Scientist: The target is Ubiquitin-like protein 3: MSSNVPADMINLRLILVSGKTKEFLFSPNDSASDIAKHVYDNWPMDWEEEQVSSPNILRLIYQGRFLHGNVTLGALKLPFGKTTVMHLVARETLPEPNSQGQRNREKTGESNCCVIL

The starting design is a 65-residue minibinder: MSEEEIEELIERLIKQYSPEISEIIMDILKERVGDNEEEVEKEFRRYIRISVKSQREQLEEEEES

A model of the two together, with the target as the first chain:
Amino acid sequence: MSSNVPADMINLRLILVSGKTKEFLFSPNDSASDIAKHVYDNWPMDWEEEQVSSPNILRLIYQGRFLHGNVTLGALKLPFGKTTVMHLVARETLPEPNSQGQRNREKTGESNCCVIL
Amino acid sequence: MSEEEIEELIERLIKQYSPEISEIIMDILKERVGDNEEEVEKEFRRYIRISVKSQREQLEEEEES
Repeated sequence: MSSNVPADMINLRLILVSGKTKEFLFSPNDSASDIAKHVYDNWPMDWEEEQVSSPNILRLIYQGRFLHGNVTLGALKLPFGKTTVMHLVARETLPEPNSQGQRNREKTGESNCCVIL
Repeated sequence: MSEEEIEELIERLIKQYSPEISEIIMDILKERVGDNEEEVEKEFRRYIRISVKSQREQLEEEEES
């Protein structure tokens, strides 16, 4: 059985940091935010270990650049009928803005073994 | 396309990444492989290689059909 894919659809192959891949079809009118939402809502079963808590933390990388959420695939001039490869990452993995670890890392000033400059 | 040409494409693509983007990706990778910078960079290169090889395989399929 064939699918009824319109000639103006774009096929994206998304690659996770784990190396897993999956292809999705989108319209040129779909933005990077729309893509993140769609992928989140249709999260592949094979990606269970990579499941994220929200589509808002998903980011697309194309040719070494993050796509802003409002950038559409049509603005990128991607070819129809061909597969375009992009990377998909989750940004929520950035830690809380507490770069020194205050409570337990006052450096335990009695020991220098943990501070090798 | 030879394996040597693929390695050159990987190096060019890696150079397209800004330091800001590279740092973000490497921070994400640290959660998978730990804080060893050498291992993180190796995983970053592996991540990029997957996309380069995927593109090459796609082109070869189209020429054969």

How does it sit?

Colleague: All structures and outcomes here are computed predictions, with no experimental check. Binder Y17, in a loop, and I21, I24 and I25, in helix 2, cover target I61 and the target's G64–F66 loop. Further along, binder I28, L29 and R32 gather around target V17. Helix 3 crosses the target's strands, where binder Y47 and S51 hydrogen-bond to target H87.

Scientist: What does S18M do? That binder loop serine just grazes target G64.

Colleague: It is predicted to be very damaging. The mutant has no reliable placement on the target, so I can only suggest that methionine is too large to fit against the target's loop.

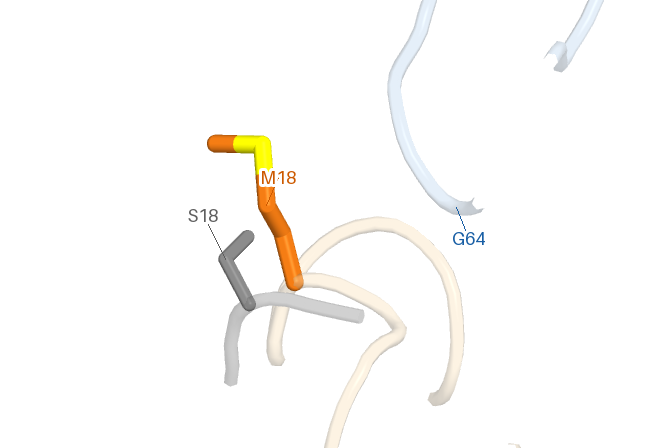
S18M near target G64, with the old side chain gray, the new one orange and the target blue. Only one of the repeated predictions is pictured each time, with dashes for its possible hydrogen bonds; some don't hold up in repeat predictions, and the text doesn't count them.

Scientist: And Q55E, where helix 3 rests against target V85?

Colleague: That is predicted to be tolerated, with no real gain. Glutamate keeps the contact, probably because it resembles glutamine in shape, although binder I28 leaves target V17. The starting design remains the template, the best design so far.

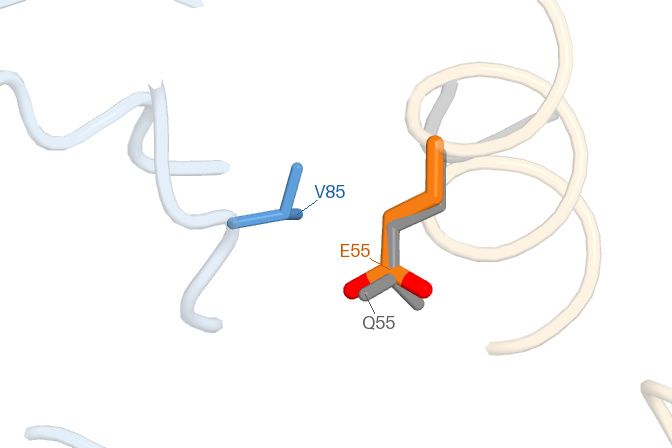
Q55E beside target V85.

Scientist: What about Y17R+I48R? Binder Y17 lies against target I61 and G64, while I48 in helix 3 skims target H87.

Colleague: This mutant is expected to be a much weaker binder, and its position on the target is uncertain. Replacing an aromatic ring with a charge beside an isoleucine may be costly, but either arginine could be responsible.

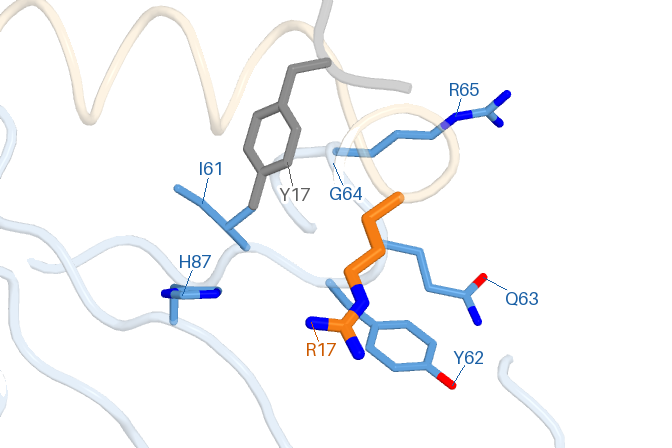
Y17R overlaid on the template's pose, with target I61 through R65 and H87.

Scientist: In I21T+Q58L, the old isoleucine contacts target R65 and F66, and the glutamine, in helix 3, meets target T83. What happens?

Colleague: The predicted effect is positive, and this becomes the template. Threonine retains target F66, leucine reaches target R13 as well as T83, and the backbones of binder S18 and target G64 form a hydrogen bond. The smaller threonine may let the loops approach, while leucine may suit the arginine's hydrocarbon stem. Neither mutation can take sole credit.

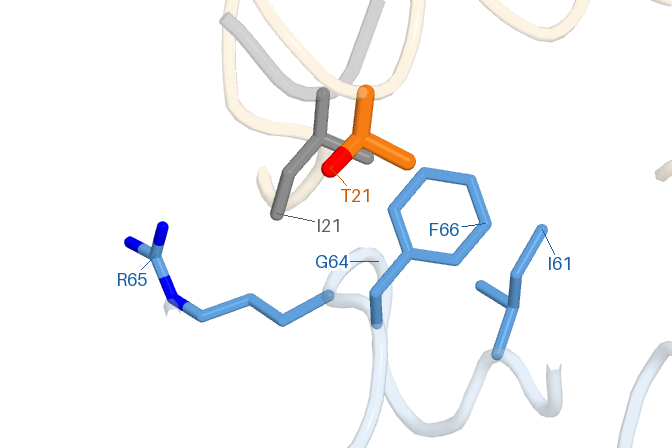
I21T among target I61, G64, R65 and F66.

Scientist: How does T21S+L29D fare? These helix 2 residues touch target F66 and V17, respectively.

Colleague: It is predicted to destabilize the complex. Serine keeps target F66 and hydrogen-bonds to the backbone of target G64, but aspartate hardly reaches target V17, and binder R32 loses target S18. A charge beside the nonpolar valine is a plausible cause, though serine may contribute.

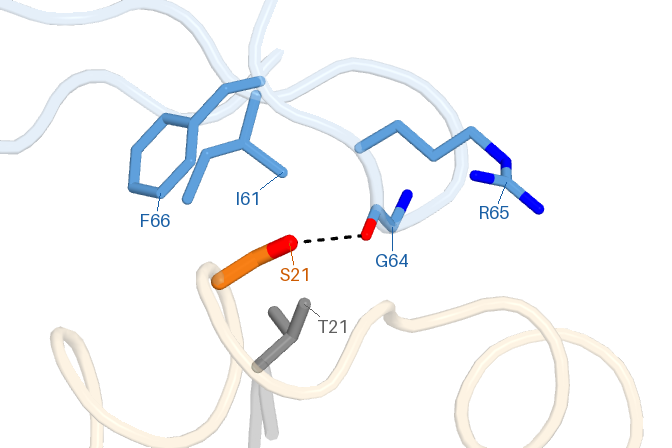
T21S with target I61, G64, R65 and F66.

Scientist: And T21Y alone, at that same contact with target F66?

Colleague: A weaker binder is expected. Tyrosine reaches target R65, F66 and Q100, yet binder Y17 and I25 lose target I61, and binder S18 loses its backbone bond to target G64. The ring seems to make its own contacts at its neighbours' expense.

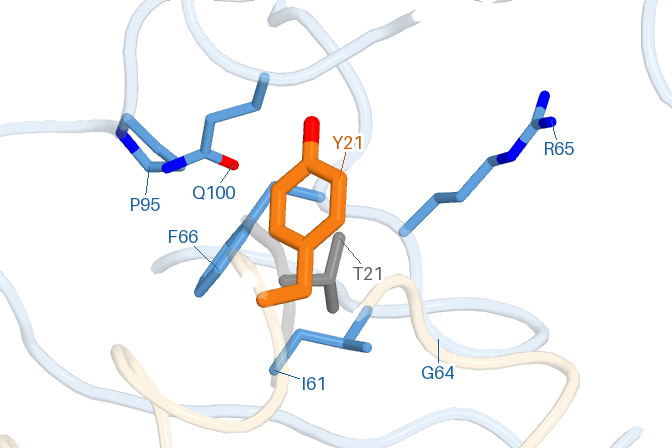
T21Y near target I61, R65, F66 and Q100.

Scientist: T21R+E43D changes that threonine and a helix 3 glutamate that only brushes target V17. What is predicted?

Colleague: The predicted effect is negative. Arginine lies along target G64 to F66 and hydrogen-bonds to the glycine's backbone, while aspartate has no lasting contact. Binder Y17 loses target I61, and binder S18 and Y47 lose their bonds to the target's backbone. Bulk at binder position 21 may again be disruptive, but this pair doesn't isolate it.

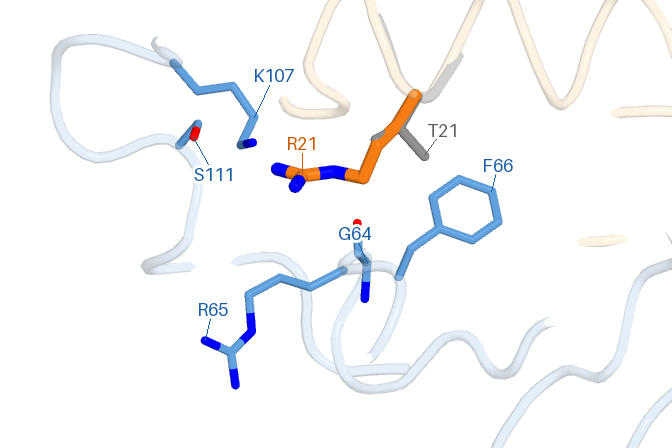
T21R near target G64, R65 and F66, with the old binder overlaid on the new pose.

Scientist: What about T21W+I24Y, where both original residues lean on target F66?

Colleague: The pair is predicted to be damaging. Both rings touch that phenylalanine, with tryptophan also meeting target I61 and G64, and tyrosine target V89 and R91. However, binder Y17 and I25 come off target I61, and binder Y47 loses its bond to the backbone of target I15. The large rings probably displace existing packing.

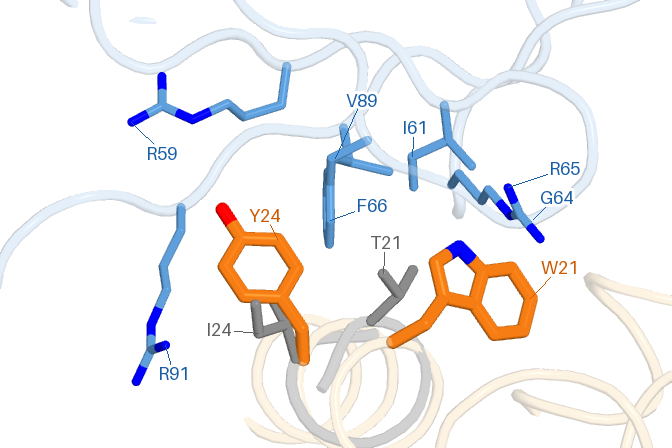
T21W+I24Y with target I61, G64, F66, V89 and R91.

Scientist: And R32F+E43L? Binder R32 rests on target V17 and S18, and binder E43 is at the fringe of that valine.

Colleague: This is expected to be a weaker binder. Both new side chains contact target V17, and binder Y47 gains a hydrogen bond to the backbone of target L88. The contact with target S18 goes, as does the bond between binder S18 and target G64. More nonpolar surface apparently doesn't repay those losses.

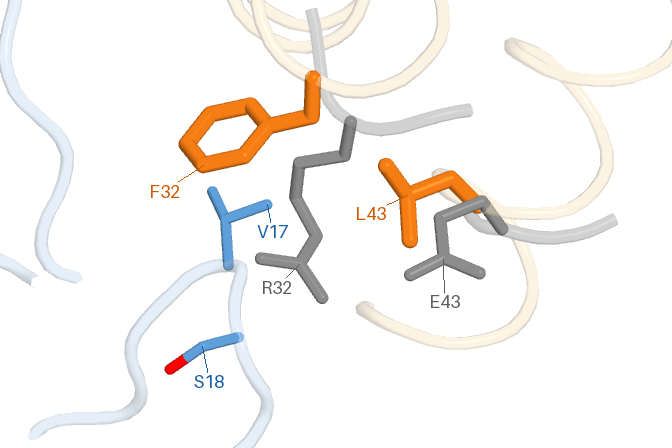
R32F+E43L beside target V17 and S18.

Scientist: What does Y17W do, where the binder's loop covers target I61 and G64?

Colleague: It is predicted to stabilize the complex greatly, and it joins I21T+Q58L in the template. Tryptophan keeps both contacts and extends to target H87, while binder S18 adds a hydrogen bond to the backbone of target G64. The broader ring likely bridges the target's loop and strands, outweighing binder L29's loss of target V17 and binder Y47's loss of target I15.

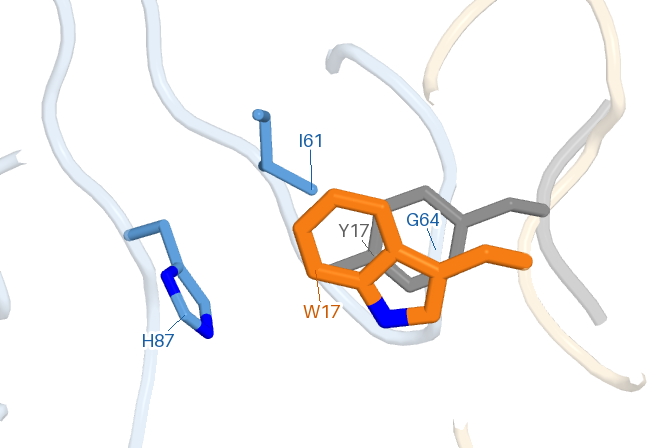
Y17W with target I61, G64 and H87.

Scientist: Binder I25 now sits against target I61 and V89. How about I25L?

Colleague: Its predicted effect is negative. Leucine only skims target V17 and V89, and binder I28 loses target V17, although binder L29 and Y47 recover their earlier contacts. The two side chains are the same size, so isoleucine's branching near the backbone probably fits this spot better.

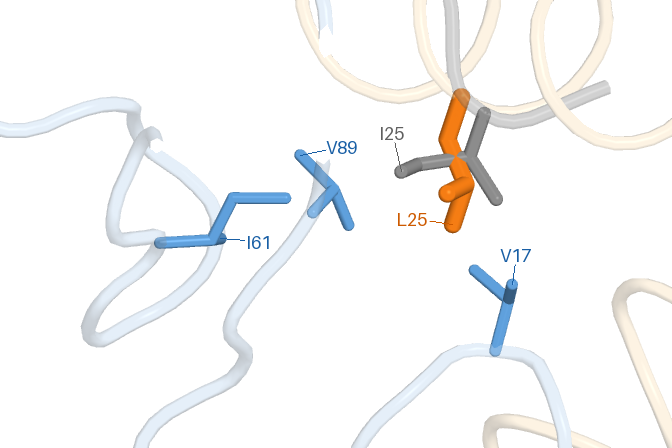
I25L among target V17, I61 and V89.

Scientist: Consider Q16Y+T21F. Binder Q16, in helix 1, grazes target Q63 and R65. Binder T21 now contacts target I61, G64 and F66, hydrogen-bonding to the glycine's backbone.

Colleague: That is predicted to be severely damaging. Tyrosine stays peripheral, while phenylalanine gives up target I61 and the hydrogen bond. Binder W17 also loses target I61, and binder S18 its bonds to target G64. This resembles the apparent crowding with T21Y, though Q16Y may share the blame.

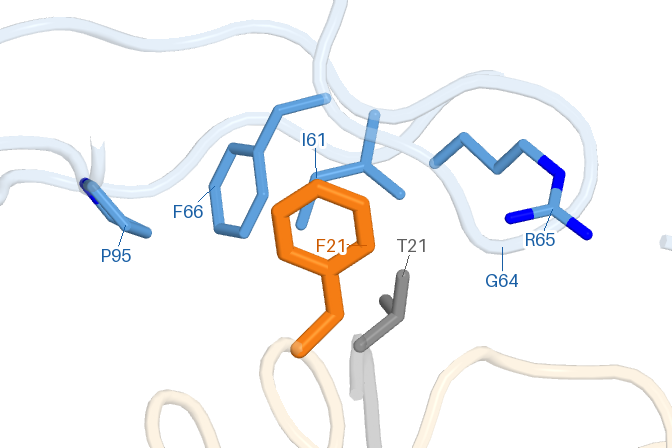
T21F near target I61, G64, R65, F66 and P95.

Scientist: What of I24V? The isoleucine currently touches target F66, R91 and P95.

Colleague: The predicted effect is neutral, so the template stays. Valine keeps those partners, suggesting that the extra carbon is dispensable. Binder D27 gains a salt bridge to target R91, while binder I28 loses target V89.

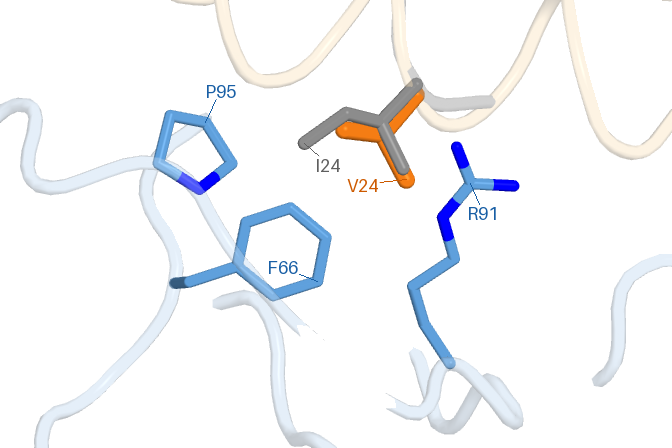
I24V with target F66, R91 and P95, the old binder overlaid on the new pose.

Scientist: And E43R? In this template the glutamate has no persistent target contact.

Colleague: It is predicted to destabilize the complex. Arginine finds no steady partner either, but binder I28 loses target V17 and V89, and binder R32 loses target V17. Reversing the charge might disturb how the binder's helices sit together.

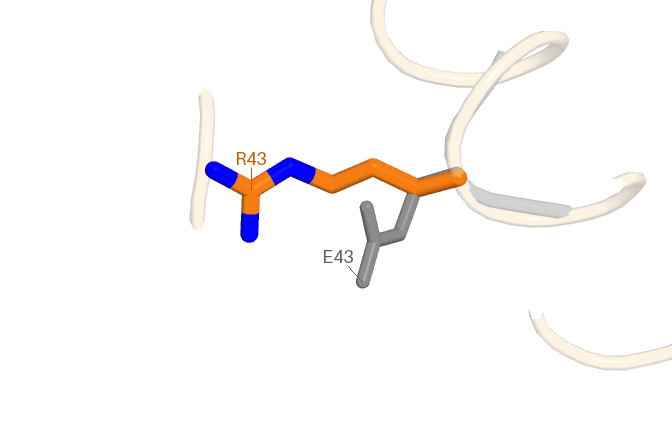
E43R, with the old binder overlaid on the new pose and no target residue near enough to draw.

Scientist: What about E43D alone, at that same position?

Colleague: It is predicted to be advantageous, and the template takes it on. Aspartate also stays clear of the target, while binder I28 loses target V17 and binder R32 loses target S18, so the contacts don't explain the gain. It hints that arginine was the trouble in T21R+E43D, although the template differed then.

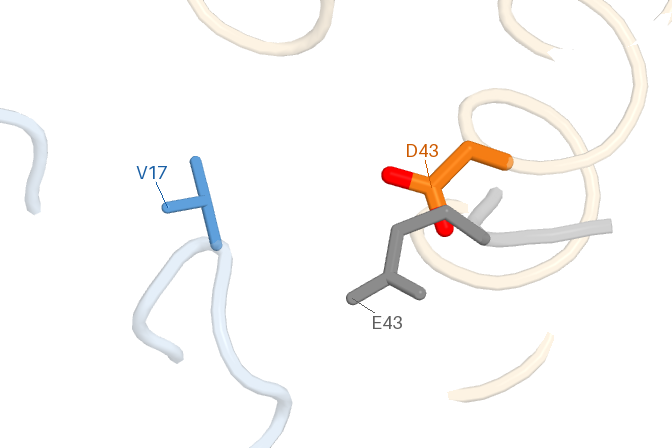
E43D with target V17.

Scientist: How does I24V do on this template, where the isoleucine meets target F66, R91, L94 and P95?

Colleague: It is again predicted to be tolerated, without benefit, so isoleucine stays. Valine drops target L94, but binder D27 forms a salt bridge with target R91 and binder I28 regains target V17. Those changes may cancel out.

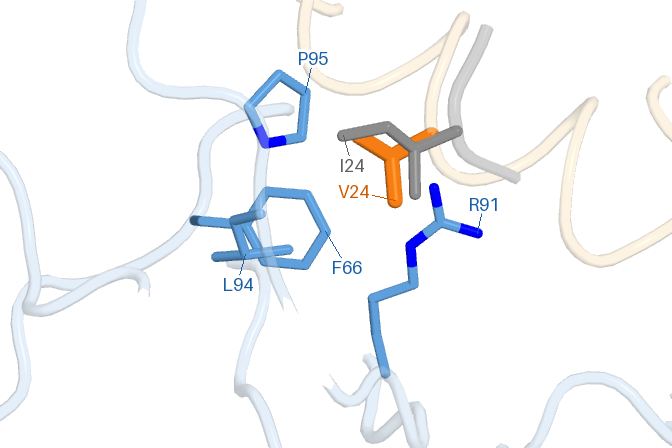
I24V beside target F66, R91, L94 and P95.

Scientist: And Q16G+Y47F? Binder Q16 now brushes target C113 and C114. Binder Y47 lies against target L16, V17 and H87, hydrogen-bonding to the histidine.

Colleague: A far weaker binder is expected. Phenylalanine keeps the packing but lacks the hydroxyl for that bond. Glycine's backbone bonds to target R65, while binder S18 loses a bond to target G64 and binder E57 its salt bridge to target R13. The missing hydroxyl, a helix loosened by glycine, or both could explain it.

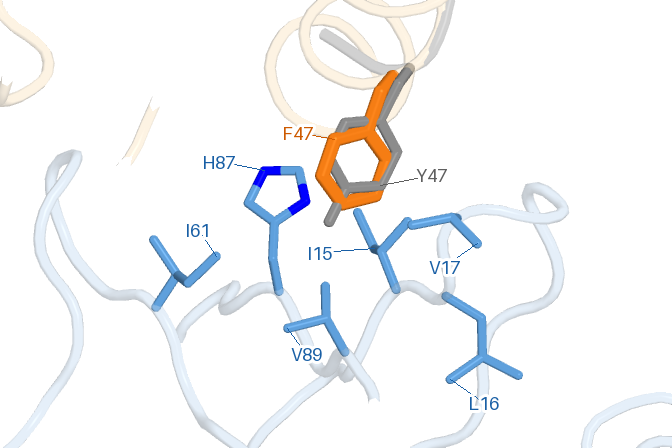
Y47F among target I15, L16, V17, I61, H87 and V89.

Scientist: Which design is best overall?

Colleague: The one carrying Y17W+I21T+E43D+Q58L, which is expected to be a much stronger binder than the start and has a confidently predicted interface: MSEEEIEELIERLIKQWSPETSEIIMDILKERVGDNEEEVEKDFRRYIRISVKSQRELLEEEEES

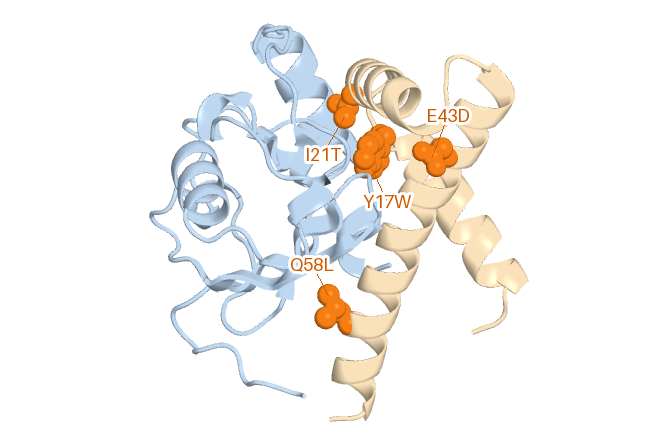
The final complex, with the target pale blue, the binder pale orange and the mutated side chains as orange spheres.

Scientist: So what does this target want from a binder?

Colleague: The predictions favor a close fit around target I61 and the target's G64–F66 loop. On the binder, that means tryptophan at 17, small hydrogen-bonding residues at 18 and 21, here serine and threonine, and isoleucine at 25. Position 24 accepts isoleucine or valine.

Along helix 3, the favored design has Y47 and S51 bonding to target H87, S54, E57 and L58 engaging target R13, and E62 pairing with target K82, though none of those contributions is isolated. Away from direct contact, aspartate is preferred at binder position 43.

The predictions argue against methionine at binder position 18, bulk at 21, leucine at 25 and arginine at 43. Paired mutations also cast doubt on arginine at 17, aspartate at 29 and removing the hydroxyl at 47. Extra contacts seem to count for little when they cost the binder its hold on target I61 and G64.